The target is an anti-sigma factor antagonist from Phycisphaerae, possibly just one domain of that protein. The site is a mostly helical surface mixing hydrophobic and polar side chains, and the binder is an antibody Fv.

Target sequence: MSELRTSTEMVPSARVEGDALVLSVRGEIDLHNSPELRTEVLDLLNKQSPKRLILNLGQVPYMDSSAIAVLVESLQKVRKSGGRVLLTDLQPRVKSLLEIARLGSIFVICKDEAEALTK

Starting design: VH: EVQLVESGGGLVQPGGSLRLSCAASGFTFSDYEMNWVRQAPGKGLEWVSYISDDGGEIYYADSVKGRFTISRDNAKNSLYLQMNSLRAEDTAVYYCAREFNFLKELPELTAMDYWGQGTLVTVSS VL: DIVMTQSPLSLPVTPGEPASISCRSSQSLKNRHFINLLDWYLQKPGQSPQLLIYLVSIRDSGVPDRFSGSGSGTDFTLKISRVEAEDVGVYYCMQKLEGYTFGQGTRLEIK

The predicted pose of the binder on its target:
């Protein structure tokens, strides 16, 4: 496990565990701050090239369509190296959004990081 | 069971007109955007036209613009393609295809997830 | 206008072996949200086209996981890890960034 420096309050922590890049995300994510999230996530993906991008959304009470677009772009980028995106600790509003948008089948939804690391 | 059934194909002379229909069943037609896609004999696929779920947005391929008119009647669960000034290069099997948008705020998240059986249009002297 | 170029145009494969199909666009397929807008369709002999993969890498319902898609910008790939007899047909990529444009198709055949 290697702790990584992060540049935004939206990603309070990042680490590498095996082939997984594990990010904690914090706060409501919308049109105004999603570019900041995007930049951090893509920079870390470029540097680490992981097989699993694990996003802990336990501190994310809300996402809109701009946040969802960041997740889809991240999925396309990780898939270039055969990887996956796993989402953990979903709060009810975010979980409902993914179900309504029928996106729950394209991300791997896990209860917590421990489950995601076994995948 | 989802079904899309095209009809109205046939033999027509150059310069003639033909109207294709696509009858939809097994789903809520008015929730779906619709497309016409054609395939000339022995050739690949070519997109022809698009119409939004309420009919408010319509687009055409350059090759048919000004000659073809797409329309829909949601009360009759039907999609139409009026083809005027037909040319030999319009000879093709014409498919209707429904298109589902997965998240309305991101209209780019779409897929043409079901296609009809096709109807053959032959433009020949 | 966006030009879509597939290679190879003909792909004979021995059953059980992998297959790979390339699709190249004349310009980037990333939209304003940096999402690549490319889909894959399969037309089996005598059938209508069917959706296989959308948004580069997402398999449609019922598509076996031996199919995978990848790529970004102008270069995209469809892979079949182990070809089965039922996979015979013509594979088309399609851009949906500006209108819709299909590639020329790749005919996959069992040799």
């Amino acid at each position: 496990m290697s702790e990584l420096r992060t540049s935004t309050e939206m990603v309070p922590s990042a680490r590498v565990e095996g082939d997984a890049l594990v990010l904690s995300v914090r706060g409501e994510i919308d049109l105004h701050n999603s570019p900041e999230l995007r930049t951090e996530v893509l920079d870390l993906l470029n540097k680490q090239s992981p097989k699993r991008l694990i996003l802990n959304l336990g501190q994310v009470p809300y996402m809109d369509s701009s946040a969802i677009a960041v997740l889809v772009e991240s999925l396309q980028k990780v898939r270039k190296s055969g990887g996956r995106v796993l989402l953990t600790d979903l709060q009810p509003r975010v979980k409902s959004l993914l179900e309504i948008a029928r996106l729950g089948s394209i991300f791997v939804i896990c209860k917590d990081e421990a489950e995601a690391l076994t995948k | 069971e989802v079904q899309l059934v095209e009809s109205g194909g046939g033999l027509v002379q150059p310069g003639g007109s033909l109207r294709l229909s696509c009858a939809a069943s097994g789903f809520t037609f008015s929730d779906y955007e619709m497309n016409w896609v054609r395939q000339a004999p022995g050739k690949g696929l070519e997109w022809v036209s698009y119409i939004s779920d309420d009919g408010g947005e319509i687009y055409y391929a350059d090759s048919v613009k000004g000659r073809f008119t797409i329309s829909r009647d949601n009360a009759k669960n039907s999609l139409y393609l009026q083809m005027n000034s037909l040319r030999a290069e319009d000879t093709a099997v014409y498919y209707c295809a429904r298109e589902f948008n997965f998240l309305k705020e991101l209209p780019e998240l779409t897929a043409m997830d079901y296609w009809g059986q096709g109807t053959l249009v032959t433009v020949s002297s | 206008d966006i030009v879509m170029t597939q290679s190879p145009l003909s792909l004979p494969v021995t059953p059980g072996e992998p297959a790979s199909i390339s699709c190249r666009s004349s310009q980037s397929l990333k939209n304003r949200h940096f999402i690549n807008l490319l889909d894959w369709y399969l037309q089996k002999p005598g059938q209508s086209p069917q959706l296989l993969i959308y948004l580069v890498s997402i398999r449609d319902s019922g598509v076996p996981d031996r199919f995978s898609g990848s790529g970004s910008g102008t270069d995209f790939t469809l892979k079949i890890s182990r070809v089965e007899a039922e996979d015979v047909g013509v594979y088309y990529c399609m851009q949906k960034l500006e209108g819709y444009t299909f590639g020329q198709g790749t005919r996959l055949e069992i040799k």

Every structure here is modelled, and every verdict on binding comes from a computed assessment of the interface, not from a measurement. Numbering runs sequentially along each chain. Binder residues carry VH or VL, and all others belong to the target.

At the outset, CDR-H3 lies against Ser65, Ile68, Ala69, Ala101 and Arg102. CDR-L1 covers Arg38, Ala69, Val72, Glu73 and Gln76, while CDR-L2 reaches Leu75, Gln76, Arg79 and Ile106. Each variant is compared with the baseline, the best design so far.

Q: Would you keep the VH Phe100Asp + VL Phe34Asp + VL Ser57Ile variant or drop it?

A: Drop it; predicted binding suffers badly. In the baseline, VH Phe100 rests on Arg102, VL Phe34 on Arg38 and Glu73, and VL Ser57 on Arg79. The variant cannot be placed reliably. Aspartate might seem a natural partner for arginine, but it lacks a ring's broad packing surface. With three mutations together, none can be singled out.

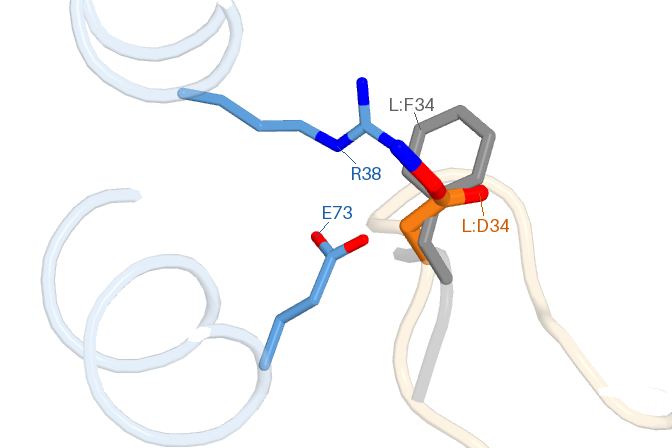
VL Phe34Asp beside Arg38 and Glu73, with the old side chain gray, the new one orange and target residues blue. These views use one predicted model apiece and draw its polar contacts as dashes; the text goes by what most predictions agree on, which may be fewer bonds.

Q: Is VH Phe102Leu a neutral change as far as binding goes?

A: No, it's predicted to be highly beneficial. The CDR-H3 phenylalanine only grazes Ile100 and Ala101, whereas leucine settles against the target's Arg102 and Leu103. VL Ile35 also picks up Glu73. The smaller, more flexible side chain probably fits where a rigid ring cannot. This becomes the baseline.

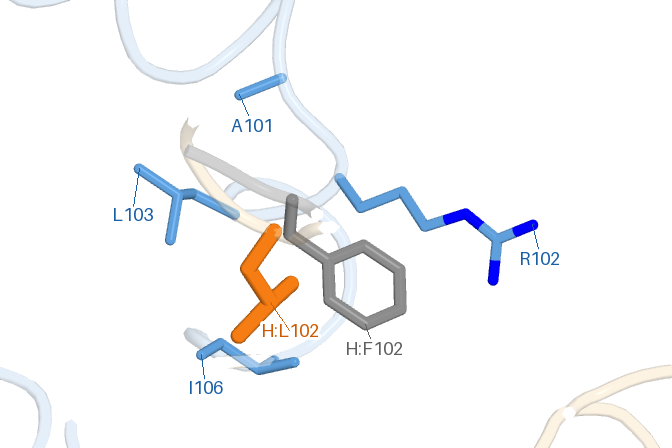
VH Phe102Leu near the target's Ala101, Arg102, Leu103 and Ile106.

Q: Would VH Leu106Tyr + VL Phe34Val + VL Ile58Leu help or hurt the interaction with the target?

A: Hurt, and greatly, by prediction. VH Leu106 lies on Ser65 and Ala69, and VL Ile58 on Leu75 and Ile106. With both altered and the VL Phe34 ring gone, no dependable pose emerges. Tyrosine may be too bulky so close to the helix, though any of the three could be responsible.

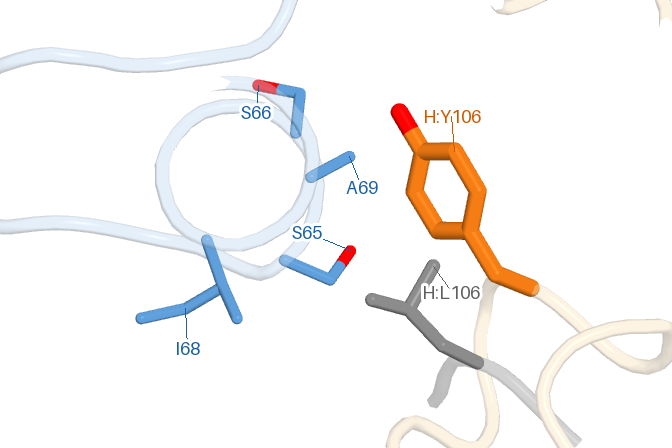
VH Leu106Tyr near Ser65, Ser66, Ile68 and Ala69.

Q: Would you keep or drop VH Leu109Val + VL Leu55Ile + VL Ile58Ala?

A: Drop it; modelled binding is much weaker, and the antibody sits differently. VH residue 109 loses its faint touch on Val72. VL residue 55 gives up a backbone hydrogen bond to Gln76 and merely brushes Val72. VL Ala58 lies on Glu73, having left Leu75 and Ile106. Shortening that side chain plausibly removes a hydrophobic anchor, but it is not tested alone.

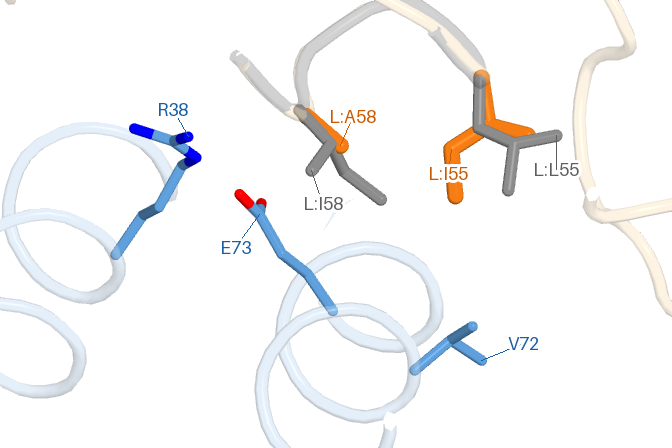
VL Ile58Ala and VL Leu55Ile with Arg38, Val72 and Glu73, the old binder laid onto the new pose.

Q: Is VL Phe34Asp by itself a neutral change?

A: No, it's computed to be severely detrimental. The ring spans Arg38 and Glu73, and replacing it is enough to leave the pose uncertain. Aspartate probably both forfeits that packing and repels Glu73. This mutation could account for the first variant's loss, although that does not clear its companions.

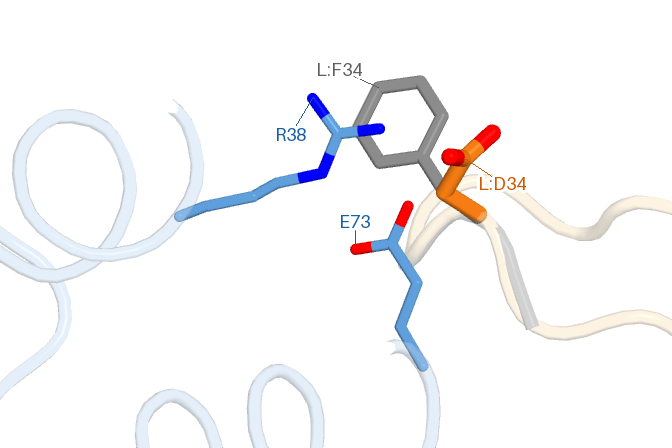
VL Phe34Asp with Arg38 and Glu73, the variant laid onto the baseline pose.

Q: Would VH Phe100Trp + VL His33Tyr + VL Phe34Tyr help or hurt?

A: Hurt; the predicted loss is large. The original rings meet Arg102, Ala69 and the Arg38/Glu73 pair, respectively. All three stay aromatic but grow, and no convincing complex forms in the model. At least one of these spots may have little room to spare.

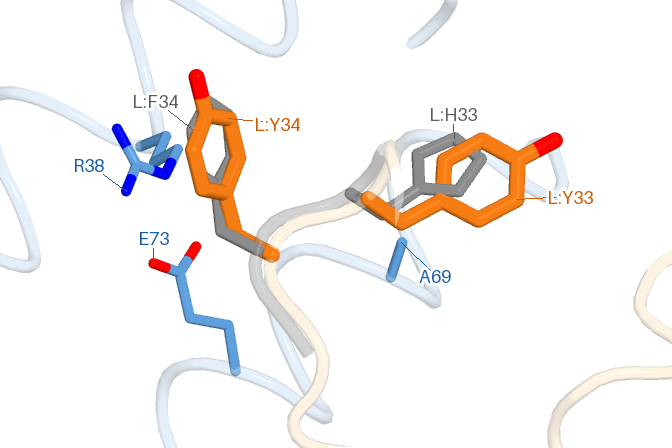
VL Phe34Tyr and VL His33Tyr with Arg38, Ala69 and Glu73, overlaid on the baseline pose.

Q: Keep or drop VH Tyr32His + VH Phe100Asn + VL Leu55Val?

A: Drop it; expected binding falls sharply, with no trustworthy pose. VH Tyr32 has no stable contact to lose, but VH Phe100 covers Arg102 and VL Leu55 hydrogen-bonds to Gln76. That bond uses the backbone, so valine would presumably disturb it only indirectly. Losing the ring on Arg102 is a simpler, unproven explanation.

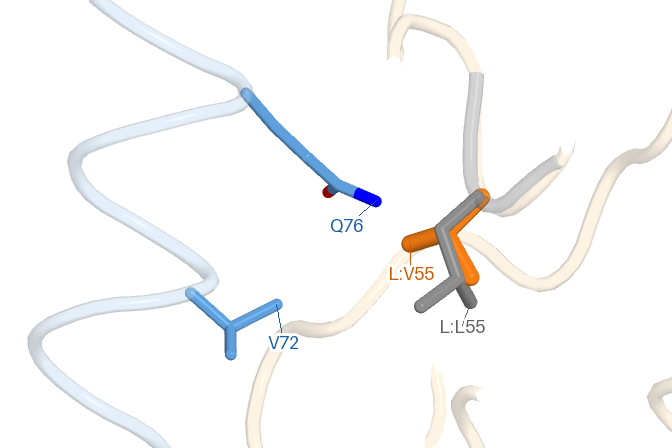
VL Leu55Val with Val72 and Gln76, overlaid on the baseline pose.

Q: Is VL Asp60Ala neutral for binding?

A: Yes, essentially neutral in the prediction. Neither side chain at this CDR-L2 position holds on to the target. A backbone-to-backbone hydrogen bond appears between VH Leu102 and Arg102, but brings no clear gain. The baseline stays.

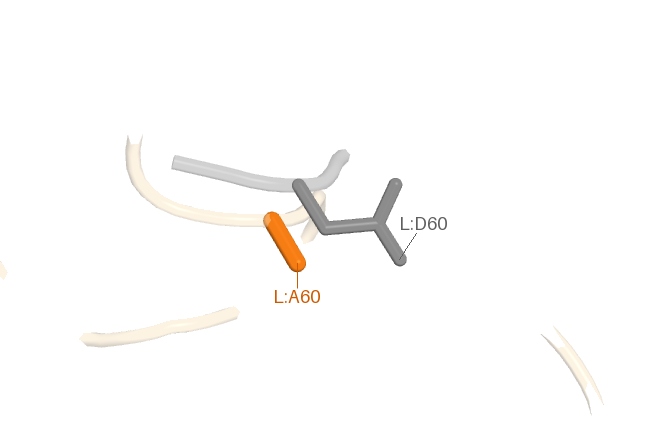
VL Asp60Ala, with no target residue close enough to be drawn.

Q: Would VH Asp54Asn + VH Leu102Phe + VL Ser57Asp help or hurt the interaction?

A: Hurt, heavily, according to the model, which finds no firm placement. VH Asp54 has no lasting contact, while VL Ser57 lies against Arg79. Restoring phenylalanine at VH position 102 undoes the earlier gain and probably contributes. Yet the starting design has a defined pose with that ring, so the other mutations likely matter too.

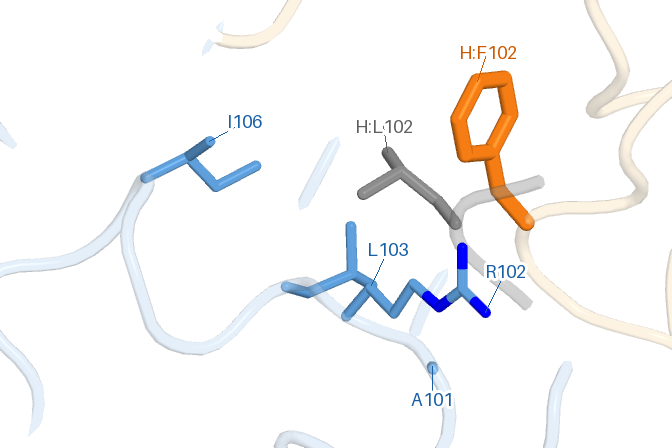
VH Leu102Phe near the target's Ala101, Arg102, Leu103 and Ile106.

Q: Would you keep VH Glu105Gln + VH Leu109Val + VL Asn36Arg or drop it?

A: Drop it; computed binding suffers greatly and the pose is unresolved. In the baseline, VH Glu105 touches Ser65, VH Leu109 skims Val72, and VL Asn36 makes two hydrogen bonds to Gln76, one involving backbone. Long, charged arginine is unlikely to reproduce asparagine's compact geometry, though the blame may be shared.

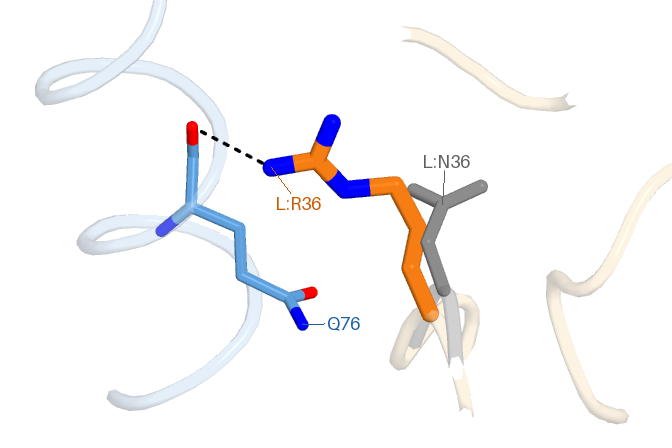
VL Asn36Arg beside Gln76.

Q: Is VH Leu106Thr a neutral change?

A: No, it's predicted to be very detrimental. Leucine covers Ser65 and Ala69, and with threonine the complex is no longer modelled with confidence. Small target residues leave a shallow surface that shorter, more polar threonine probably cannot fill. Taken with the tyrosine variant, this suggests a need for a medium-sized aliphatic side chain.

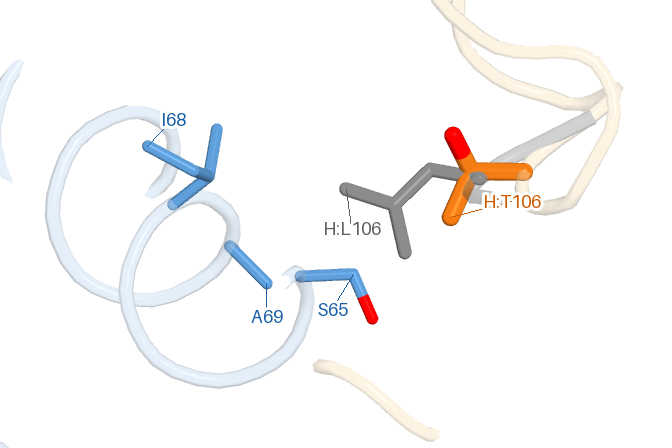
VH Leu106Thr with Ser65, Ile68 and Ala69, overlaid on the baseline pose.

Q: Would VH Glu33Asn + VL Val56Gln + VL Asp60Ala help or hurt?

A: Help; predicted binding improves. VL Gln56 packs against Gln76 as valine did, and its amide may suit that polar neighbour better. The other two positions make no persistent contact before or after, but VH Tyr32, next to one of them, gains a hydrogen bond to Arg102. VL Asp60Ala was neutral alone, which points to the other mutations or the combination. All three enter the baseline.

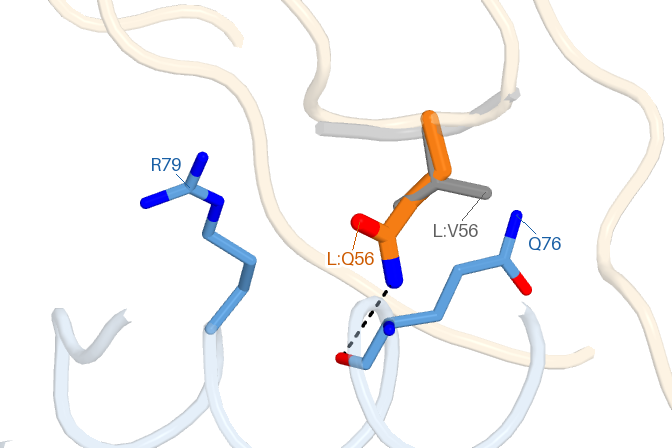
VL Val56Gln near Gln76 and Arg79.

Q: Would you keep or drop VH Phe100Ser + VH Glu105Gln + VL Ile58Val?

A: Drop it; modelled binding is far poorer, without a credible pose. Serine removes the ring from Arg102, glutamine removes the charge beside Ser65, and valine shortens the reach toward Leu75 and Ile106. Lost packing is a reasonable guess, but the effects cannot be separated.

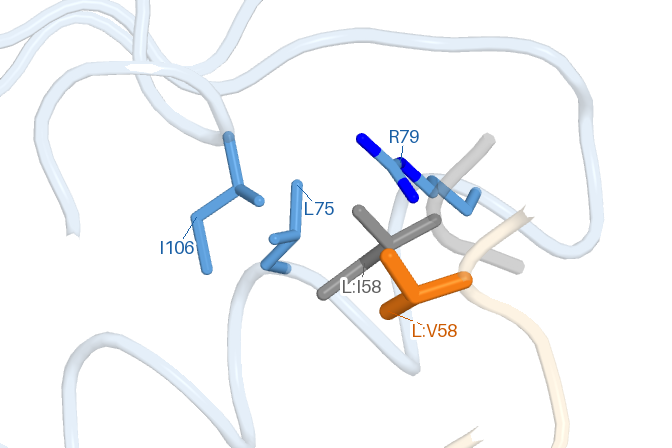
VL Ile58Val near Leu75, Arg79 and Ile106.

Q: Is VH Leu103Ile + VL Phe34Trp + VL Leu55Thr neutral for binding?

A: No, it's expected to be strongly detrimental, and the placement becomes unreliable. VH Leu103 nestles against Ser65 and Ile68, where isoleucine would branch differently. Tryptophan enlarges the ring at Arg38 and Glu73, and threonine alters a residue whose backbone bonds to Gln76. Preserving chemical class may not be enough where shape matters.

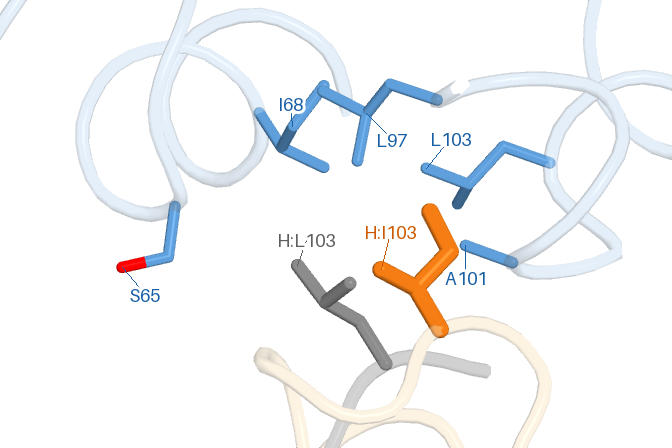
VH Leu103Ile with the target's Ser65, Ile68, Leu97, Ala101 and Leu103, overlaid on the baseline pose.

The best design overall is therefore the starting antibody with VH Glu33Asn + VH Phe102Leu + VL Val56Gln + VL Asp60Ala. Its interface is modelled confidently, and its predicted binding is far better than at the start.

Final design: VH: EVQLVESGGGLVQPGGSLRLSCAASGFTFSDYNMNWVRQAPGKGLEWVSYISDDGGEIYYADSVKGRFTISRDNAKNSLYLQMNSLRAEDTAVYYCAREFNLLKELPELTAMDYWGQGTLVTVSS VL: DIVMTQSPLSLPVTPGEPASISCRSSQSLKNRHFINLLDWYLQKPGQSPQLLIYLQSIRASGVPDRFSGSGSGTDFTLKISRVEAEDVGVYYCMQKLEGYTFGQGTRLEIK

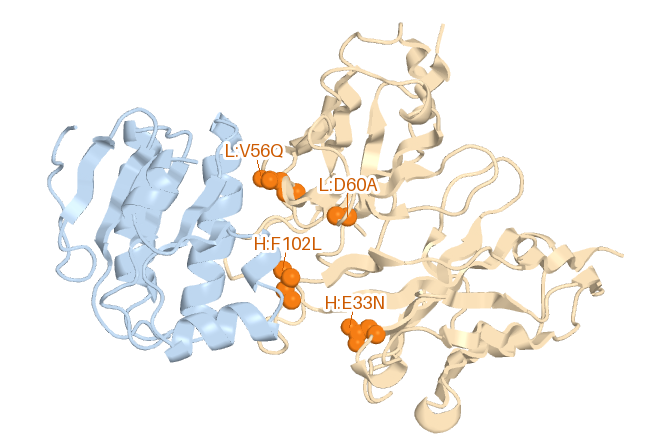
The whole final complex, target pale blue and binder pale orange, with side chains that differ from the start as orange spheres.

So what does this target want? The predictions most clearly favor leucine at VH 102 against Arg102, leucine at VH 106 over Ser65, Ile68 and Ala69, and phenylalanine at VL 34 across Arg38 and Glu73. Each is backed by a single mutation.

Less directly, they favor keeping VH Phe100 and VH Tyr32 at Arg102, VH Leu103 on Ile68, and VL Ile58 on Leu75 and Ile106. Gln76 is served by hydrogen bonds from VL Asn36 and the VL Leu55 backbone, with VL Gln56 alongside. VH Arg98 remains near the like-charged Arg102, an untested possible liability.

The predictions argue against trading packed hydrophobic side chains for small polar or charged ones, even near an arginine, and against assuming that a bigger ring fits better. Every variant that changes several contacting residues at once is predicted to bind much worse.